The target is a sulfurtransferase from Chromatiaceae.

Target sequence: MGDIKQVFEMTDVVNPSRADREREVAEWSDDDARGKAQELGIELGDEHWEVVNLLRNHYLEHGPPESGRTLSDRLNEHFAERGGRRHLRRLFPEGPVMQGLKIAGLPVPPYTEDEGFGVAR

Starting nanobody, numbered sequentially along the chain: QWQLVESGGGLVQAGGSLRLSCTASGFLLSLYSVGWYRQTAGNEREWVAFIEYSGITLYADSVKGRFTISRDNAKNTVYLQMNSLKPEDTAVYYCAASLRFRLDTADYWGQGTPVTVSS

Predicted starting complex, target first:
């Protein structure tokens, strides 16, 4: 019930100010991130934290993205010399954007497409 | 090959100001949270100030209102502006960087820059 209500209301107010985004980011602790990663079966290493911090920086600077494709492109560019998309899938087997956003404590955009590329395919 | 280098330390009279710099080479400091610590002879390192990679800052009670931490990502540098200095602020100042949101464990440490505040 709360999850459904949160989803409906958050999609209606998906344009928070920089100050609101800073507050949201500050309220999500390292332990919250570790707990979420454990739920997802991911053992956090340095490169996972790089992804999380990239996503949190992007959210702070630009707000919620219109799609997961924007974030996927940004992550692939950052990791281009370290195996790119394939390496990101090793770090986040069910999708680096969706799993990274969950671990980062950030809203997942509707219809996050990078998750669809690898799931059940 | 990855380094943090502090600079800006020196001798200053009480009430004066100094600005410390912490510059990274070999990695992008913008993805790291950075803390300043200080240590006096015979004592453990004391946390002073912290800036998240995101720009969120925290300060130890002993320096609130006097010290300001800031970040310049274009220069790959974090600053500690120290105003209204007291003799108690005399220490070797270290910067440390972590990929974690909090500086529970630092990935890199600088070598330190000494600050002496005379009466």
């Amino acid at each position: 019930m709360g999850d459904i209500k949160q989803v409906f209301e958050m999609t209606d107010v998906v344009n928070p100010s920089r100050a609101d985004r800073e507050r949201e980011v500050a309220e999500w602790s390292d332990d919250d991130a570790r707990g979420k990663a454990q739920e997802l079966g991911i053992e956090l290493g340095d490169e996972h934290w790089e992804v999380v911090n990239l996503l949190r920086n992007h959210y702070l600077e630009h707000g919620p993205p219109e799609s997961g494709r924007t974030l996927s492109d940004r992550l692939n560019e950052h990791f281009a010399e370290r195996g790119g998309r394939r390496h990101l899938r090793r770090l986040f087997p069910e999708g680096p954007v969706m799993q990274g956003l969950k671990i980062a404590g950030l809203p997942v955009p509707p219809y996050t497409e990078d998750e669809g590329f690898g799931v059940a395919r | 090959q990855w380094q943090l280098v502090e600079s800006g330390g020196g001798l200053v009279q009480a009430g004066g100001s100094l600005r410390l710099s912490c510059t990274a080479s070999g990695f992008l400091l913008s993805l790291y949270s950075v803390g300043w610590y200080r240590q006096t002879a015979g004592n453990e390192r004391e946390w002073v100030a912290f800036i998240e990679y995101s720009g969120i800052t925290l300060y130890a009670d002993s320096v609130k209102g006097r010290f300001t931490i800031s970040r310049d990502n274009a220069k790959n540098t974090v600053y500690l502006q120290m105003n209204s200095l007291k003799p108690e602020d005399t220490a070797v100042y270290y910067c440390a960087a972590s990929l974690r949101f909090r500086l529970d464990t630092a990935d890199y440490w600088g070598q330190g820059t000494p600050v002496t505040v005379s009466s």

Every structure and binding outcome here is a computer prediction, not a measurement.

## Variant 1

Problem: How does L31F+Y53W, enlarging side chains in CDR1 and CDR2, compare with its parent, the starting nanobody?

Solution: It is predicted to bind far worse. In the parent, Leu31 rests against target Leu54, while Tyr53 lies against target Asn53, Arg56 and Asn57 and hydrogen-bonds to that arginine. The larger rings may crowd this helix, but the variant has no reliable pose to confirm it.

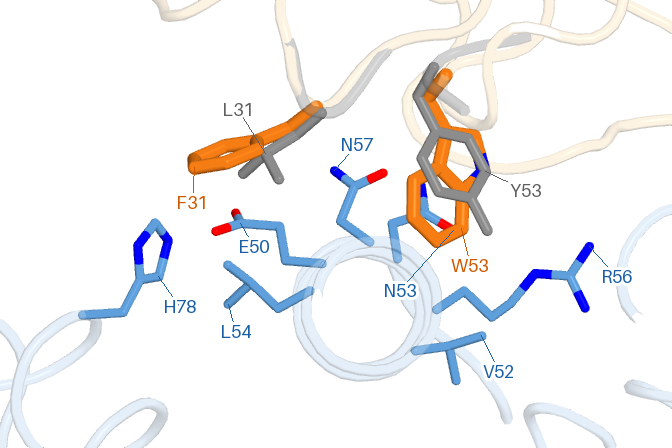
L31F+Y53W is overlaid on the parent's pose, with old side chains gray, new ones orange, and target residues, including Leu54 and Arg56, blue. Throughout, dashed lines are the polar contacts of just the one model drawn; the text goes by what most predictions agree on, which may be fewer bonds.

## Variant 2

Problem: What happens when L99R+R100L exchanges two CDR3 neighbours?

Solution: Predicted affinity decreases sharply, and the binder's placement becomes uncertain. The parent's Leu99 touches target Asp46 and Glu50, while its Arg100 forms a salt bridge with target Asp46 and leans on Trp49. Net charge is unchanged, so the position of each side chain seems to matter.

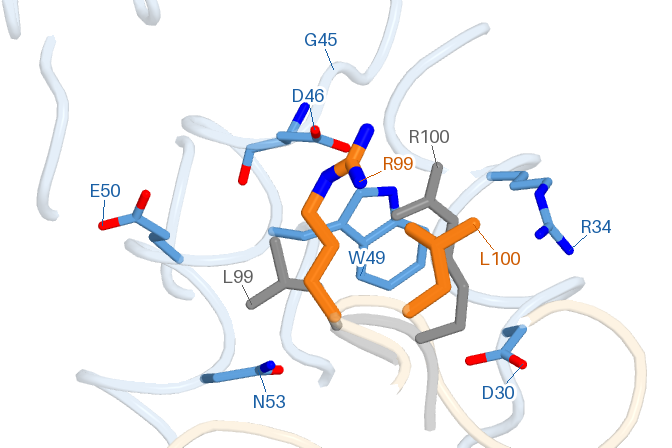
L99R+R100L is overlaid on the parent's pose near target Asp46, Trp49 and Glu50.

## Variant 3

Problem: How does L31F+F101W fare, changing CDR1 and CDR3 together?

Solution: It greatly underperforms in silico, with no dependable pose. The parent's Phe101 nestles among target Ser29, Asp30, Trp49, Val52 and Arg56. Tryptophan may be too large there, although L31F, shared with variant 1, could also be responsible.

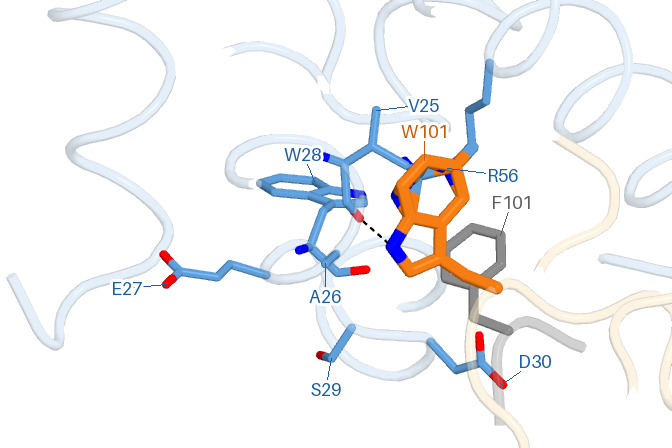
F101W appears beside target Ser29, Asp30 and Arg56.

## Variant 4

Problem: What does E52V+F101P do in CDR2 and CDR3?

Solution: The pair is expected to hurt badly, and no convincing complex emerges. Binder Glu52 has no steady target contact to lose. Proline, however, removes Phe101's aromatic ring and constrains a backbone that hydrogen-bonds to target Asp30, making it the likelier, though unproven, cause.

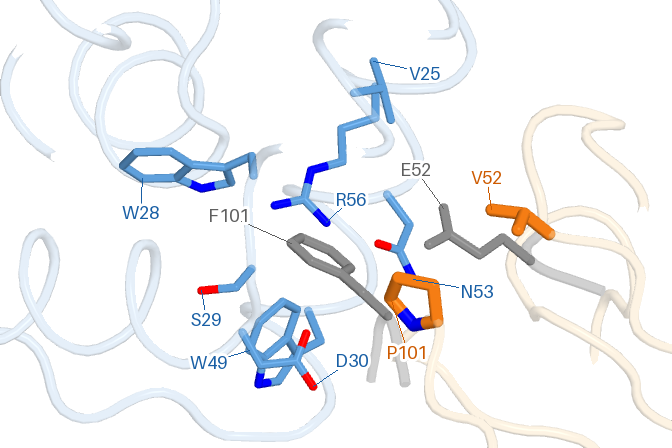
E52V+F101P is shown with target Asp30, Trp49 and Arg56.

## Variant 5

Problem: Does Y53H+R100D, which reverses a CDR3 charge, help or hurt?

Solution: The variant is predicted to bind much more weakly and cannot be placed reliably. Aspartate could relieve repulsion from target Arg34, but it replaces the salt bridge to target Asp46 with a like charge. Histidine's contribution cannot be separated.

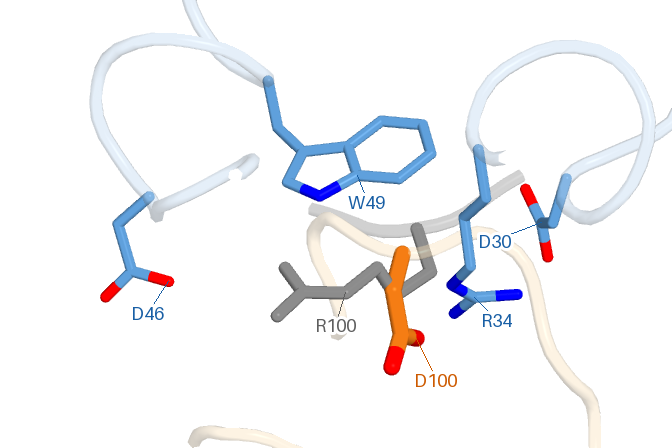
R100D is overlaid on the parent's pose near target Arg34 and Asp46.

## Variant 6

Problem: What follows from S54T+G55V, which puts two branched side chains in CDR2?

Solution: Predicted affinity increases, and this variant becomes the parent. Binder Ser54 only grazes target Asn57 and Leu60, and Gly55 has no steady partner. Now Thr54 hydrogen-bonds to target Glu61 and Val55 rests against target Glu22. Together these gains plausibly outweigh losses elsewhere, including binder Arg102's backbone hydrogen bond to target Asp30.

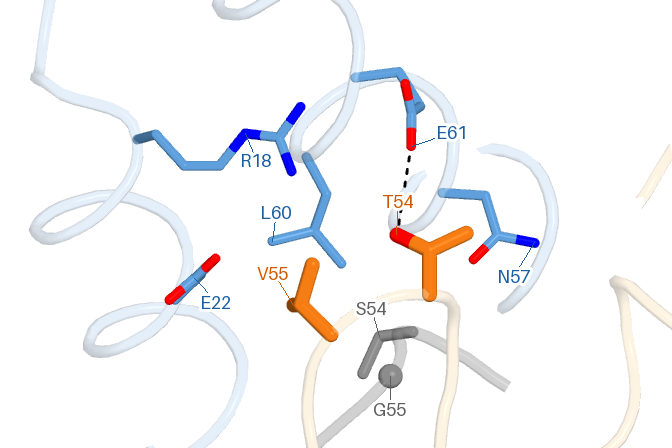
S54T+G55V appears with target Glu22, Asn57 and Glu61.

## Variant 7

Problem: How does the new parent respond to I56L+R100G in CDR2 and CDR3?

Solution: The variant is predicted to bind far worse, without a trustworthy pose. In the parent, Ile56 touches target Ala26, and Arg100 now lies against target Asp30 and Trp49. Leucine merely changes branching, whereas glycine removes an entire side chain, so R100G is the stronger suspect.

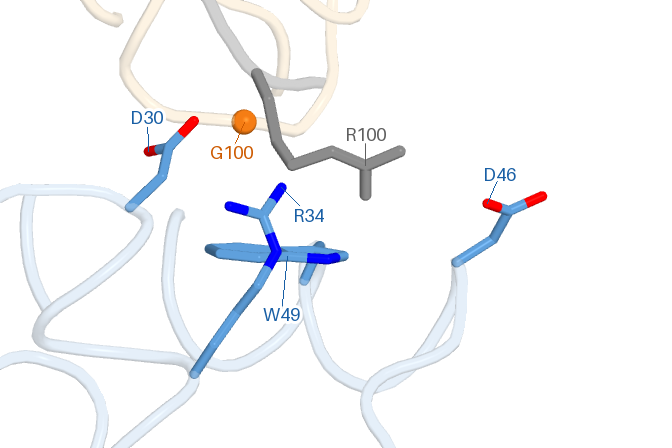
R100G is shown beside target Asp30 and Trp49.

## Variant 8

Problem: What is the effect of added bulk from V55L+L99Y?

Solution: Predicted affinity decreases steeply. The parent's Val55 meets target Glu22, while its Leu99 fits against target Asp46 and Trp49 and makes a backbone hydrogen bond to Asn53. Either replacement might be too big, but the uncertain pose leaves this open.

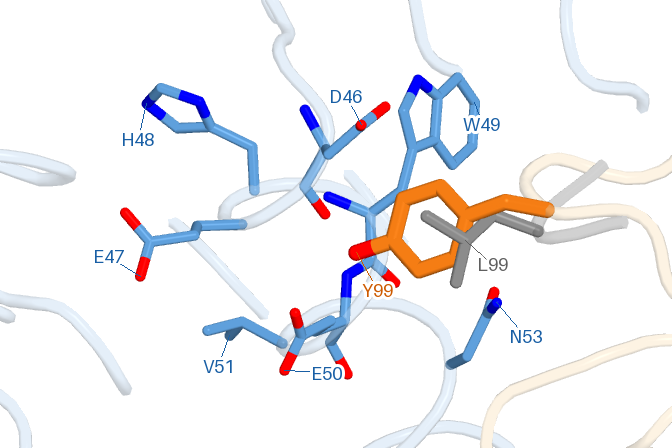
L99Y is overlaid on the parent's pose near target Asp46, Trp49 and Asn53.

## Variant 9

Problem: What does R100G do alone?

Solution: This single swap is expected to hurt greatly, and the pose becomes unreliable. Losing arginine's contact with target Asp30 and Trp49, and perhaps loosening the loop, apparently costs more than escaping target Arg34's like charge saves. R100G could thus account for variant 7 by itself.

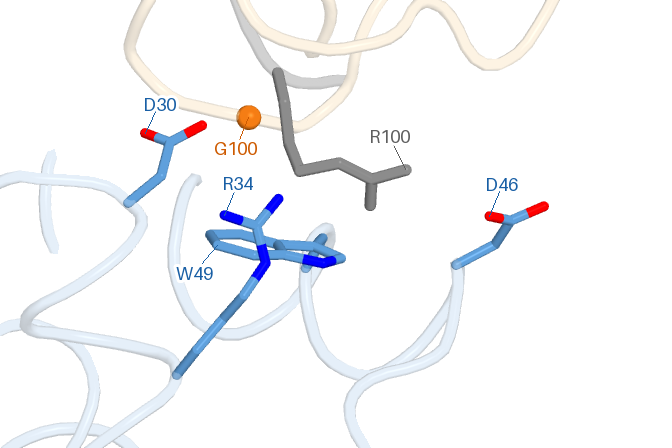
R100G appears among target Asp30, Arg34, Asp46 and Trp49.

## Variant 10

Problem: How do the more polar residues of Y53D+L99N fare?

Solution: The variant underperforms by a wide margin in silico and finds no clear placement. The parent's Tyr53 spans target Val25, Asn53, Arg56, Asn57 and Leu60, and its Leu99 offers target Trp49 a nonpolar surface. Burying polar groups instead may be costly at either position.

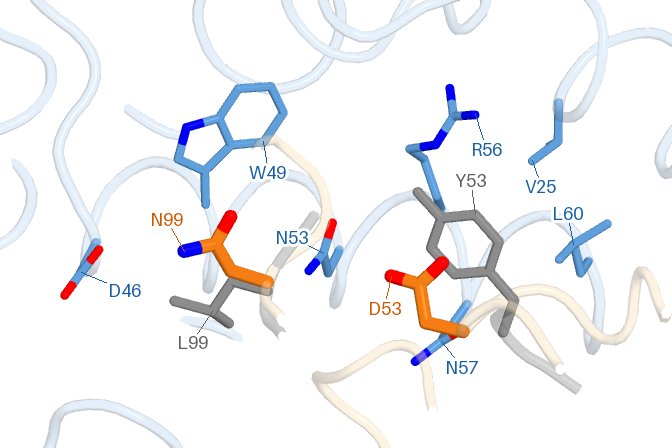
Y53D+L99N is overlaid on the parent's pose near target Trp49, Arg56 and Leu60.

## Variant 11

Problem: What does L99D+R100N do to CDR3?

Solution: The nanobody is predicted to bind far more weakly, with no credible pose. Both parent side chains touch target Trp49. Their short, polar replacements probably cover that ring poorly, and binder Asp99 may repel target Asp46.

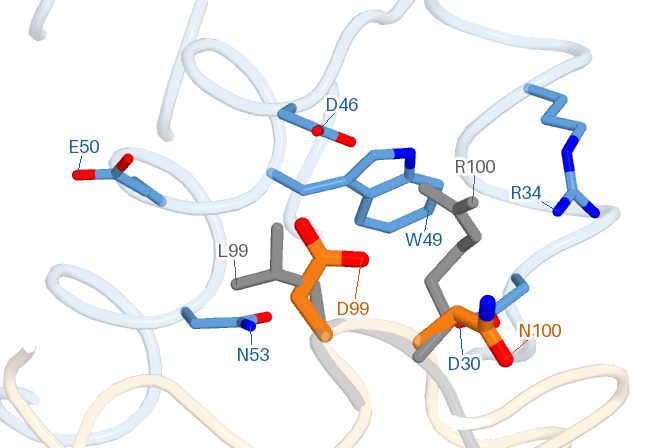
L99D+R100N is overlaid on the parent's pose near target Asp46 and Trp49.

## Variant 12

Problem: How does Y53S+L58K, entirely within CDR2, compare with the parent?

Solution: It outperforms the parent in silico, and both swaps carry forward. Binder Ser53 only brushes target Asn53 and Asn57, giving up tyrosine's broad contact, and neither Leu58 nor Lys58 steadily touches the target. These local contacts do not explain the gain. Elsewhere, binder Arg102 gains a salt bridge and backbone hydrogen bond to target Asp30, which may contribute.

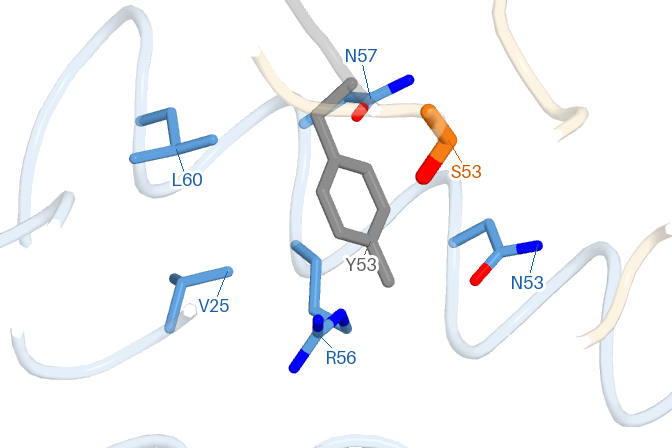
Y53S appears beside target Asn53, Arg56 and Asn57.

## Variant 13

Problem: What happens when S33Y adds a ring to CDR1?

Solution: Predicted affinity decreases greatly. Binder Ser33 has no steady target contact, and the variant has no dependable pose, so contacts offer no explanation. Tyrosine might crowd the interface or neighbouring binder loops.

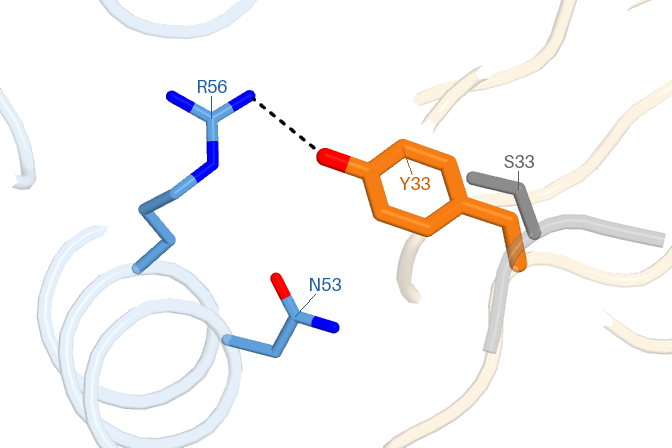
S33Y is shown with target Asn53 and Arg56.

## Variant 14

Problem: What comes of removing two CDR3 arginines with R100G+R102S?

Solution: The variant is predicted to bind much worse. Binder Gly100 scarcely reaches target Trp49, where Arg100 sits in the parent. Binder Ser102 keeps the backbone bond to target Asp30 but trades the salt bridge for a hydrogen bond. Variant 9 suggests that R100G could explain much of the loss.

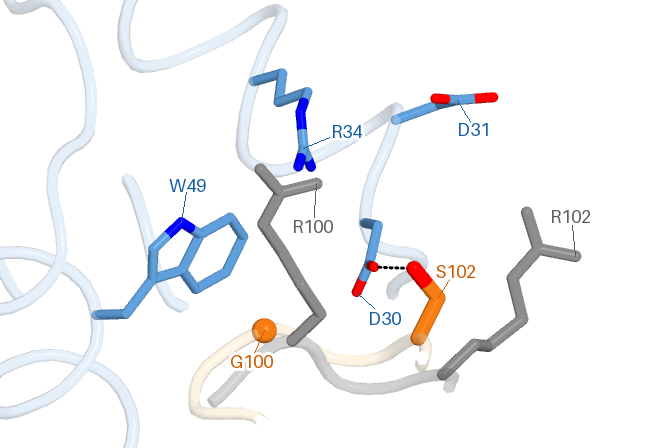
R100G+R102S appears near target Asp30, Arg34 and Trp49.

## Variant 15

Problem: What happens when L29D puts an acid in CDR1?

Solution: The variant is predicted to bind far more tightly and becomes the parent. Binder Leu29 has no steady partner, whereas Asp29 forms a salt bridge with target Arg74 and a backbone hydrogen bond to target Asn57. The pose shifts: framework Trp2 touches and hydrogen-bonds to target Glu50, binder Phe27 meets target His78, and binder Leu31 releases target Asn53 and Leu54. The new charge pair plausibly favors this arrangement.

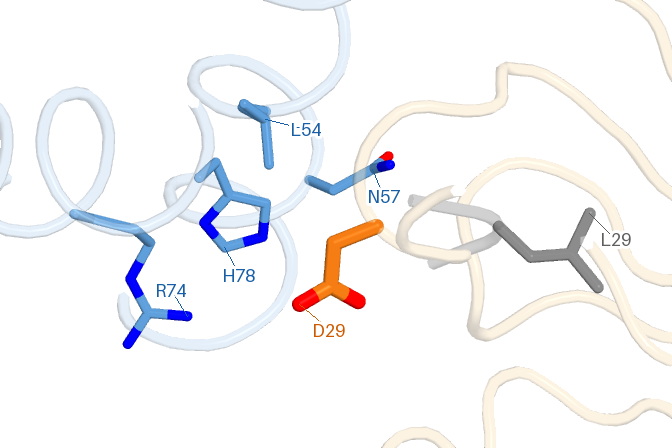
L29D is shown near target Asn57, Arg74 and His78, with the old binder overlaid on the new pose.

## Variant 16

Problem: How does L31P+Y32R fare in the same loop?

Solution: These swaps are expected to hurt severely, leaving no reliable pose. The parent's Leu31 makes a backbone hydrogen bond to target Asn57, which proline, rigid and lacking an amide hydrogen, could disrupt. Binder Tyr32 skims target Asn53 and Arg56, so arginine there might add repulsion. Neither effect is isolated.

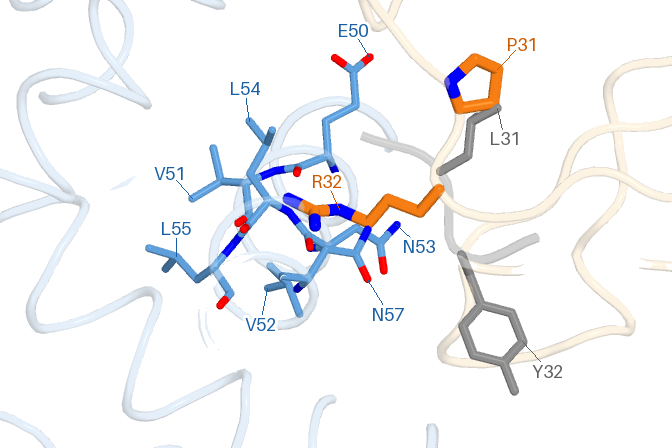
L31P+Y32R is overlaid on the parent's pose near target Asn53 and Asn57.

## What the predictions favor

The best design is variant 15, carrying L29D+Y53S+S54T+G55V+L58K. It has a confidently modelled interface and is predicted to bind far better than the starting nanobody.

Final sequence: QWQLVESGGGLVQAGGSLRLSCTASGFLDSLYSVGWYRQTAGNEREWVAFIESTVITKYADSVKGRFTISRDNAKNTVYLQMNSLKPEDTAVYYCAASLRFRLDTADYWGQGTPVTVSS

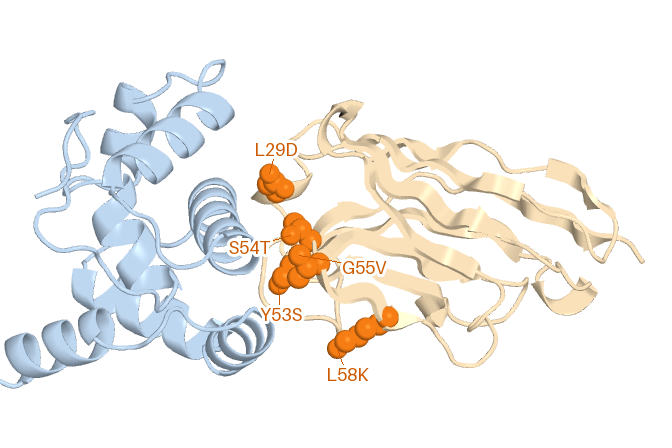
The final complex shows the target in pale blue and the binder in pale orange, with changed side chains as orange spheres.

In CDR3, the predictions favor an aliphatic Leu99 against target Asp46, a long, positive Arg100 reaching target Asp46 and Trp49, and an aromatic Phe101 beside target Trp49, Val52 and Arg56. Of these, only Arg100 is tested alone. In CDR1, they favor an acid at position 29 facing target Arg74, with the backbone free to hydrogen-bond to target Asn53 and Asn57. Binder Trp2 and Phe27 add aromatic contacts. CDR2 does well with compact Ser53, Thr54 and Val55, though their individual contributions are unresolved.

The predictions argue most directly against glycine at binder position 100 and tyrosine at 33. Paired swaps also caution against larger rings or proline at 31 and 101, and against replacing Leu99 or putting acids at 99 or 100, near target Asp46.